The starting design is an antibody Fv that sits against a PIN domain-containing protein from Alcaligenaceae. Its heavy chain covers a largely hydrophobic patch around the target's N-terminus and nearby strands, while its light chain lies along an adjoining polar loop. All structures and binding outcomes here are computational predictions, and none comes from an assay.

Target sequence: MIYMLDTNAVSNAAMNRGKVRETMLGHSPSNIFVSNIVLAELMYGFAKKSRPTLQATAEALLSTMTVLDWDDSVSDVYPAFRVGIEAKGRSLSYMDMLIAAHAHSIGAILVSSDAGMHNALADNVVDWY

Starting design: VH: QVQLVQSGAEVAKPGTSVKLSCKASGYAFGQKFYQWVKQRPGQGLEWIGTILGNPAFKGYAQKFQGKATLTADKSSKTVYMHLSSLASEDSAVYYCARLVFRAPYDMEYWGQGTSVTVSS VL: DIVMTQSHLSMSTSLGDPVSITCKASQDVGEDLAWYQQKPGQSPRRLIYSASNRDIGVPDRFTGSGAGTDFTFTISSVQAEDLAVYYCQQEDVKLSTFGGGTKLEIK

Computed backbone of the complex, before any changes:
């Protein structure tokens, strides 16, 4: 299995909350991915509120994973992915839709504790919390 | 339905190079993982490497670093493997496969294999 | 690179009998292990992914178990079409390894 972490999953791993870090460390780091959209959200959060120890921990964890660019190969699958979710009467925020589409594009399971993600993605999402 | 069609058999002289192709046919090329696998006659499978169509993500077995180079071209829906400095031990069948990590939603597909013969 | 060891190069069994094939990893790989079947003259086919999950269209007589370093692939009732070489593979997208293979022969 390959996994893609959402913003809250990375933050929870960095804070050692729930079982997120423990579960993450039970997998090969080669099989764990993060979207550059998630990286942008994390770095915005640290720019908005200084938390230097937490930021250092998050950056150390991110250095063990592969950060993938959201590029035109995700754009190719995004329309059908979004239409498919909406056809089931489901919705995500714009940012969550981009992150979910990125996980879908590489065939990864999304790691998220967000109820909206679980409602929209069904078997394509897991909660490591 | 996705199929992987590999290029035809190659006969090459020692010290030359060859570039093998693996074309995805059907509706989905996407940002998918492709592996290349070597099999010498009467021998087992050897993993060569994996590529995602992004140049920043490639992985190689140690023995194939410097021997094999993986590339991808989105416009032609094709992944490539370049083998350099061919020697007799490079004579083998080479497979490409599109990796899938969750079976219910997609299948792992294998190409038919490409025979490479290095003859003096 | 991790070494994947299949201790038996070949195994003989009778039709209808169970058979188990083992694979040992030199390091802990969690559940990131696949099992492949290769029939004579054919491309490999994945049967099991993530140690224990059957791929699409794989009969339920094929099972996988294990985690960490010790893995087992079992055919509960061997059929004539199961004549093949079986390989384990570490499922790591950046640095993968196949086992040496175990040839299943049917008496």
């Amino acid at each position: 299995m390959i996994y893609m972490l959402d913003t809250n999953a990375v933050s929870n791993a960095a804070m050692n909350r729930g079982k997120v870090r423990e579960t993450m460390l039970g997998h090969s780091p080669s099989n764990i991915f993060v979207s550059n959209i998630v990286l942008a959200e994390l770095m915005y959060g640290f720019a908005k509120k200084s938390r230097p120890t937490l930021q250092a921990t998050a950056e150390a964890l991110l250095s063990t994973m592969t950060v993938l660019d959201w590029d035109d190969s995700v754009s190719d699958v995004y329309p059908a992915f979004r239409v498919g979710i909406e056809a089931k009467g489901r919705s995500l925020s714009y940012m969550d839709m981009l992150i979910a589409a990125h996980a879908h594009s590489i065939g990864a399971i999304l790691v998220s504790s967000d109820a909206g993600m679980h409602n929209a993605l069904a078997d394509n999402v897991v909660d490591w919390y | 339905q996705v199929q992987l069609v590999q290029s035809g058999a190659e006969v090459a002289k020692p010290g030359t190079s060859v570039k093998l192709s693996c074309k995805a046919s059907g509706y989905a090329f996407g940002q998918k993982f492709y592996q290349w696998v070597k099999q010498r006659p009467g021998q087992g499978l050897e993993w060569i490497g994996t590529i995602l169509g992004n140049p920043a993500f490639k992985g190689y077995a140690q023995k194939f670093q410097g021997k094999a180079t993986l590339t991808a071209d989105k416009s032609s829906k094709t992944v490539y493997m370049h083998l350099s400095s061919l020697a007799s031990e490079d004579s083998a069948v080479y497979y490409c496969a599109r990796l899938v990590f969750r079976a219910p939603y997609d299948m792992e597909y294998w190409g038919q294999g490409t025979s490479v013969t290095v003859s003096s | 690179d991790i070494v994947m060891t299949q201790s038996h190069l070949s195994m003989s069994t009778s039709l209808g009998d169970p058979v188990s094939i083992t694979c040992k990893a030199s390091q802990d790989v969690g559940e990131d292990l696949a099992w492949y079947q290769q029939k004579p003259g054919q491309s490999p086919r994945r049967l099991i992914y993530s140690a224990s999950n059957r791929d699409i269209g794989v009969p339920d007589r094929f099972t996988g178990s294990g985690a960490g370093t010790d893995f087992t692939f079992t055919i509960s009732s061997v059929q004539a079409e199961d004549l093949a070489v079986y390989y384990c593979q570490q499922e790591d997208v950046k640095l993968s390894t196949f086992g040496g293979g175990t040839k299943l022969e049917i008496k």

Numbering runs sequentially along each chain and follows no antibody scheme. Heavy-chain F33, L52, F57 and F101 together cover target M1, I2, F33, T66 and L68. Heavy-chain R102 hydrogen-bonds to target N124, and heavy-chain K74, in the framework, forms a salt bridge with target D72. CDR-L3 meets the target loop carrying S28, S30 and N31. Each trial mutates the best design so far, called the parent.

Trial 1 combines heavy-chain Q31E, F101Y and Y105L, and the variant ranks lower than the parent. In the parent, Q31 of CDR-H1 rests on target I106, while in CDR-H3 F101 covers target M1 and I2 and Y105 grazes target D123 and N124. The variant cannot be placed reliably, so its contacts are unknown. A new charge and hydroxyl may suit these hydrophobic partners poorly.

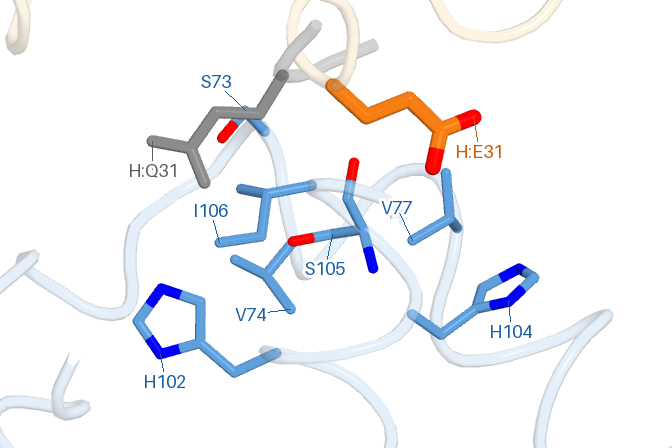
Heavy-chain Q31E near target S73, V74 and I106, with the old side chain in gray, the new one in orange and target residues in blue. In every panel, a dashed line is a polar contact in that particular model; a bond that most other predictions lack is treated as absent in the text.

Trial 2 makes heavy-chain F57I and F101V with light-chain Y49R, and predicted affinity falls sharply. Three rings are removed: heavy-chain F57 of CDR-H2 from target F33 and T66, heavy-chain F101 from target M1 and I2, and light-chain framework Y49 from target M1. No dependable binding mode emerges, plausibly because so much nonpolar contact is disturbed at once.

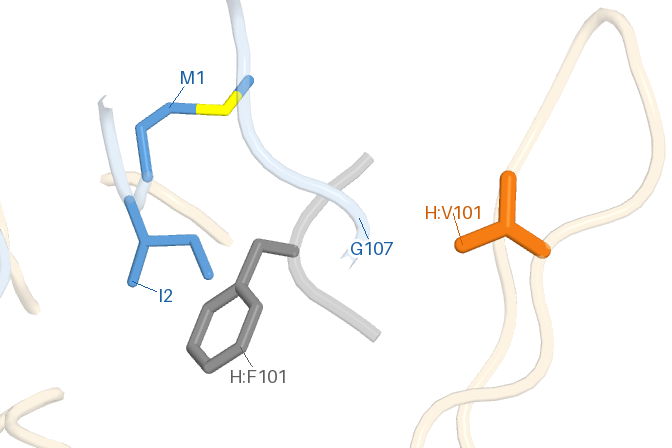
Heavy-chain F101V, laid onto the parent's pose, beside target M1, I2 and G107.

Trial 3 pairs heavy-chain R102Y with light-chain D92L, and the predicted effect is negative. The tyrosine lies against target M1 and I109 as the arginine does, but lacks the hydrogen bond to target N124. In CDR-L3, the leucine touches target S28 but cannot reproduce the aspartate's bonds to target S28 and S30. New CDR-H1 contacts with target D69, S73 and V77 apparently do not make up for these losses.

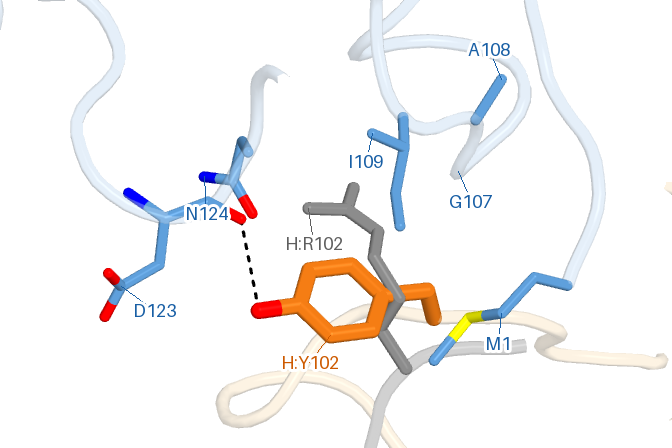
Heavy-chain R102Y with target M1, I109 and N124.

In trial 4, heavy-chain F101I with light-chain S50G and D92A is predicted to bind far worse. The variant's placement is too uncertain to show contacts. Light-chain S50, in CDR-L2, only brushes target M1 in the parent, so the likelier costs are the ring over target M1 and I2 and the carboxylate that bonds to target S28 and S30.

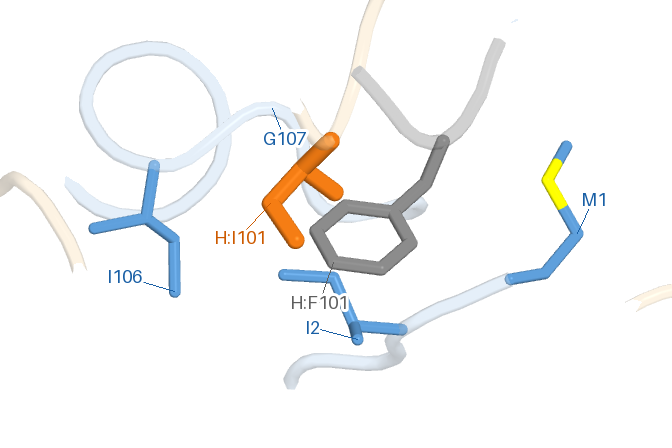
Heavy-chain F101I next to target M1, I2 and I106.

Trial 5 introduces heavy-chain Q31T and F101S with light-chain D32T, and ranks far lower. In the parent these positions meet target I106, the target's N-terminus and, through a hydrogen bond from CDR-L1, target N31. The variant has no reliable placement. Tyrosine, valine, isoleucine and serine at heavy-chain 101 all accompany this uncertainty, which suggests that phenylalanine fits there particularly well, although none is tested alone.

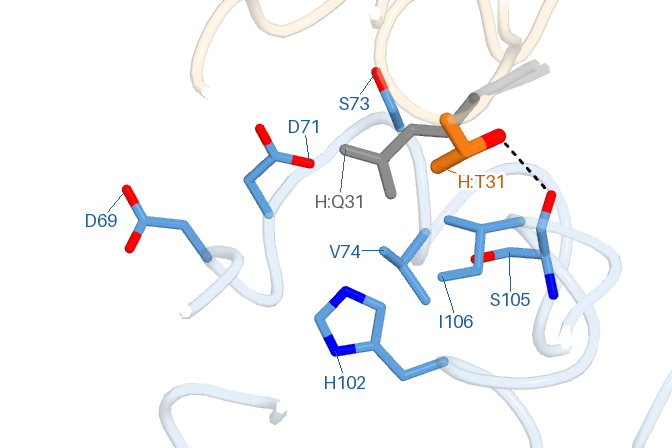
Heavy-chain Q31T among target D69, S73, S105 and I106.

Trial 6 joins heavy-chain F57L to light-chain G30L, and predicted affinity rises sharply. Heavy-chain L57 keeps the phenylalanine's partners, target F33 and T66. In CDR-L1, where glycine has no lasting contact, leucine reaches target H27. Heavy-chain Q31 also gains a hydrogen bond to the backbone of target D69, while light-chain Y49 leaves target M1. Covering the histidine ring is a plausible source of the gain, but the two mutations are not separated. Both are carried into the new parent.

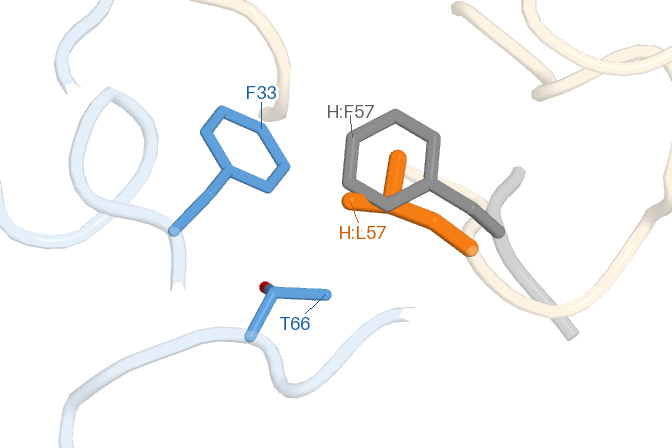
Heavy-chain F57L with target F33 and T66.

Trial 7, heavy-chain F33M with light-chain L30N, is predicted to destabilize the complex. In CDR-H1 the methionine still touches target F33, though with a flexible chain in place of a ring. The asparagine trades the leucine's contact with target H27 for a hydrogen bond to the backbone of target G26. Such a bond competes with water and may be worth less than the packing it replaces.

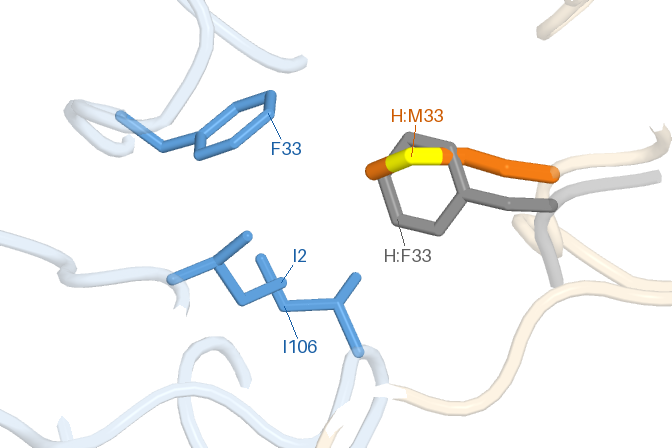
Heavy-chain F33M beside target I2, F33 and I106.

Trial 8 makes a single mutation, light-chain E91D, and ranks lower. The glutamate, in CDR-L3, bonds to target N31 through its backbone, whereas the aspartate has no persistent contact. Farther away, heavy-chain N54 loses a hydrogen bond to target D71, and heavy-chain Q31 shifts from target S73 and I106 toward target L68 and D71. Since charge and backbone atoms are unchanged, the shorter side chain probably acts indirectly, by altering how the loop sits.

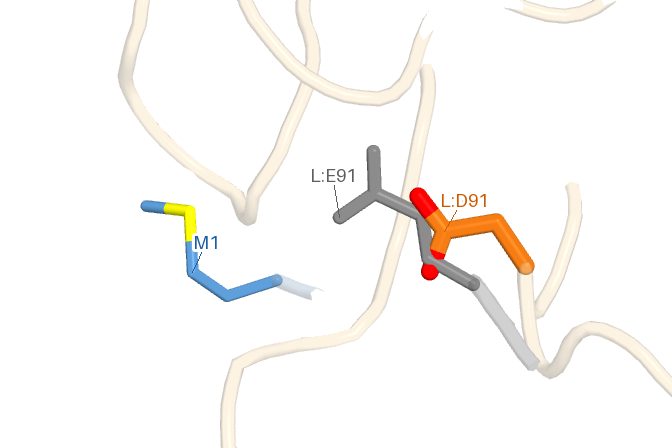
Light-chain E91D with target M1.

With light-chain L30T and D92T, trial 9 has a strongly negative predicted effect. Light-chain T30 gives up target H27 and only skims target G26. Light-chain T92 stays near target S28 and S30 without bonding to them, so a small polar side chain seems no substitute for the carboxylate. Light-chain D32 gains a bond to target N31, but heavy-chain K74 loses a salt bridge to target D71.

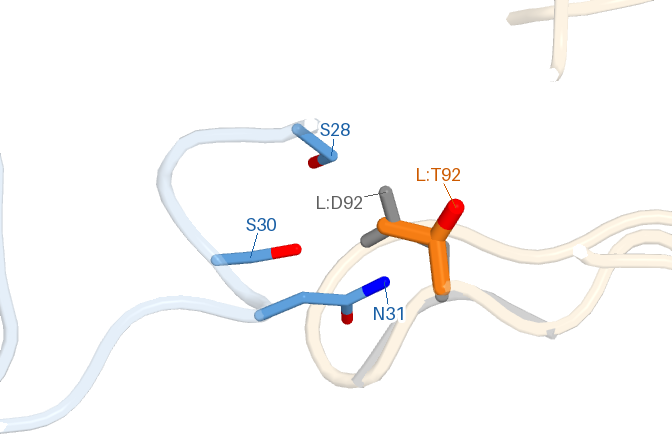
Light-chain D92T alongside target S28, S30 and N31.

Trial 10 combines heavy-chain F33D and light-chain D92G, and is predicted to bind much worse. The first mutation puts a charge where a ring meets target F33, and the second removes the side chain that bonds to target S28 and S30. Either could be costly, and the modelled complex is too uncertain to tell them apart.

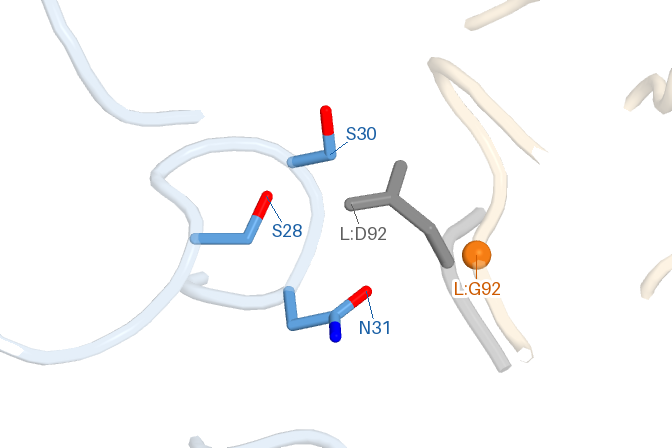
Light-chain D92G, laid onto the parent's pose, near target S28, S30 and N31.

Trial 11 makes heavy-chain Q31V alone, which is predicted to stabilize the complex. The parent's glutamine hydrogen-bonds to target D71 and the backbone of target D69, and touches target S73, V74 and I106. Valine forgoes both bonds and nestles against target S73, S105 and I106, while the backbone of neighboring heavy-chain G30 gains a bond to target S73. A compact nonpolar side chain appears to seat CDR-H1 better against these helices. This variant becomes the parent.

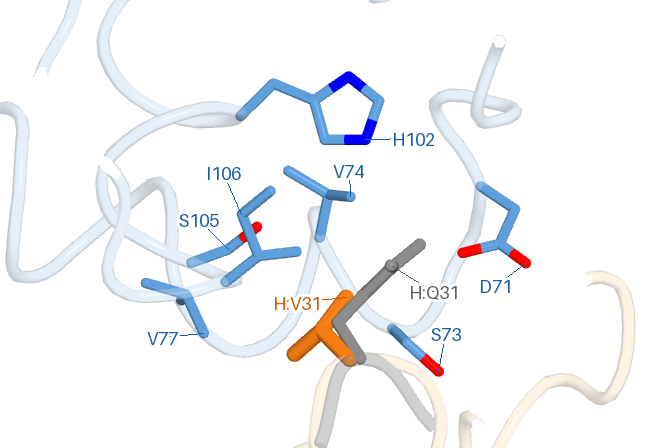
Heavy-chain Q31V among target D71, S73, S105 and I106.

In trial 12, heavy-chain L57R and R102I come with light-chain D32F, and predicted affinity falls steeply. The variant's position on the target is unresolved. Judging from the parent, the new arginine brings a charge up to target F33 and T66. The isoleucine cannot keep the hydrogen bond to target N124, nor can the phenylalanine keep the one to the backbone of target M1. Any of these may contribute.

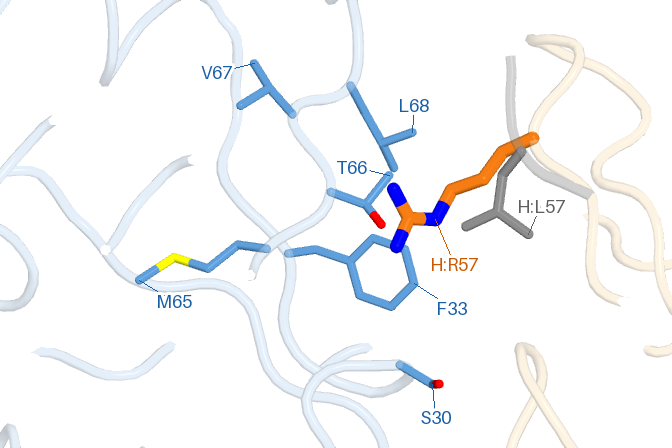
Heavy-chain L57R, laid onto the parent's pose, with target F33, T66 and L68.

Trial 13 makes heavy-chain A28F, L52Y and Y105A, and ranks far lower. In CDR-H1, F28 turns a glancing contact into packing against target D76 and V77. In CDR-H2, Y52 keeps target L68 and adds target I106. However, heavy-chain A105 loses the tyrosine's packing and hydrogen bond at target G107, and heavy-chain G30, V31 and F33 lose contacts with target S73, I106 and I2, respectively. The larger rings may displace well-seated neighbors, or the missing tyrosine may matter more.

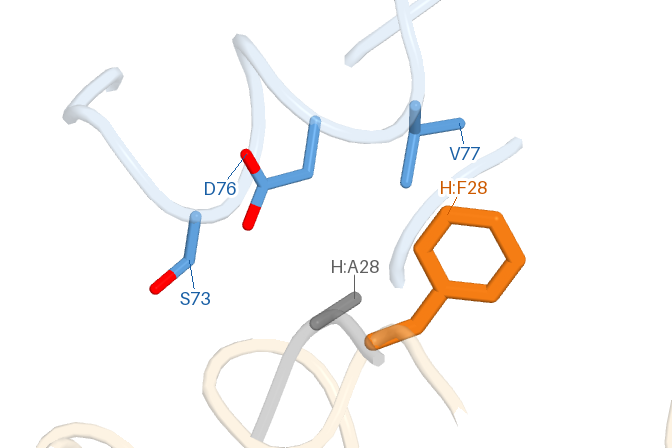
Heavy-chain A28F beside target S73, D76 and V77.

Trial 14 combines heavy-chain A56Q and M107G with light-chain V93L, and is predicted to bind better. In CDR-H2, where alanine makes no steady contact, glutamine lies along target L68 and D69 and bonds to both the side chain and backbone of the latter. Light-chain L93 keeps the valine's backbone bond to target N31 and its contact with target F33, and also reaches target I2. Heavy-chain 107 has no lasting target contact before or after, so contacts do not explain its role. Elsewhere, heavy-chain F101 gains target M1, heavy-chain R102 moves from target I109 to target G107, and heavy-chain F33 and L57 lose target I2 and T66, respectively. The longer glutamine and leucine plausibly help, though neither is isolated, and all three mutations are kept.

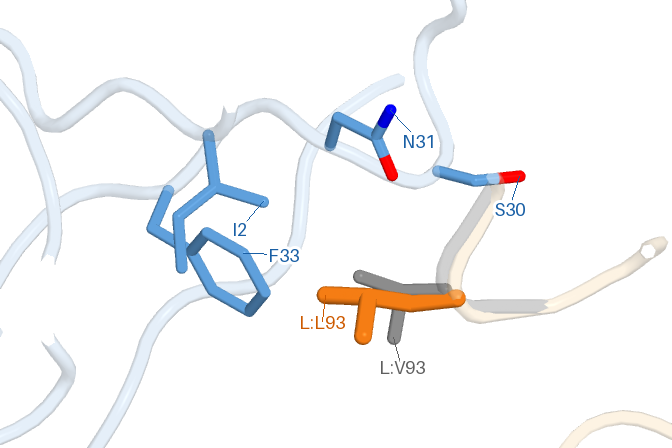
Light-chain V93L with target I2, N31 and F33.

The best design overall is that of trial 14, which ranks far higher than the start and has a confidently predicted interface. It carries heavy-chain Q31V, A56Q, F57L and M107G with light-chain G30L and V93L.

Final design: VH: QVQLVQSGAEVAKPGTSVKLSCKASGYAFGVKFYQWVKQRPGQGLEWIGTILGNPQLKGYAQKFQGKATLTADKSSKTVYMHLSSLASEDSAVYYCARLVFRAPYDGEYWGQGTSVTVSS VL: DIVMTQSHLSMSTSLGDPVSITCKASQDVLEDLAWYQQKPGQSPRRLIYSASNRDIGVPDRFTGSGAGTDFTFTISSVQAEDLAVYYCQQEDLKLSTFGGGTKLEIK

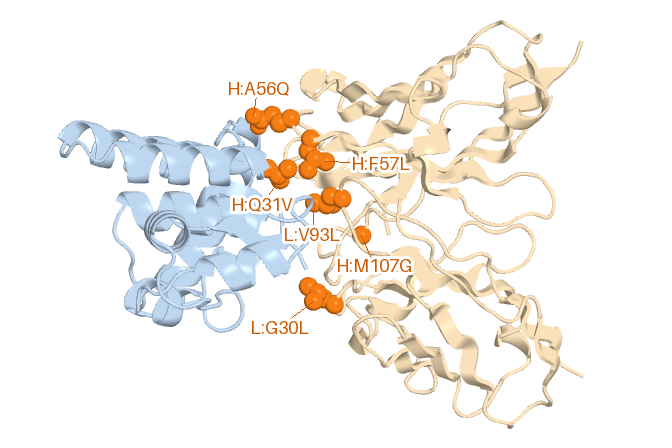
The whole final complex, with the target in pale blue, the binder in pale orange and side chains that differ from the start as orange spheres.

Against this target, the predictions favor nonpolar cover for target M1, I2, F33 and L68, supplied by phenylalanines at heavy-chain 33 and 101 and leucines at heavy-chain 52 and 57 and light-chain 93. They also favor a compact valine at heavy-chain 31, next to target I106, and a leucine at light-chain 30, against target H27. Around this patch they favor matched polar partners: light-chain D92 for target S28 and S30, light-chain D32 for the backbone of target M1, heavy-chain R102 for target N124 and heavy-chain Q56 for target D69. Glutamate is preferred to aspartate at light-chain 91. Only that preference and the valine rest on single mutations, and the rest are inferred from combinations. The predictions argue against putting charge on the hydrophobic patch, replacing heavy-chain F101 or light-chain D92, and enlarging heavy-chain 28 and 52 while removing heavy-chain Y105.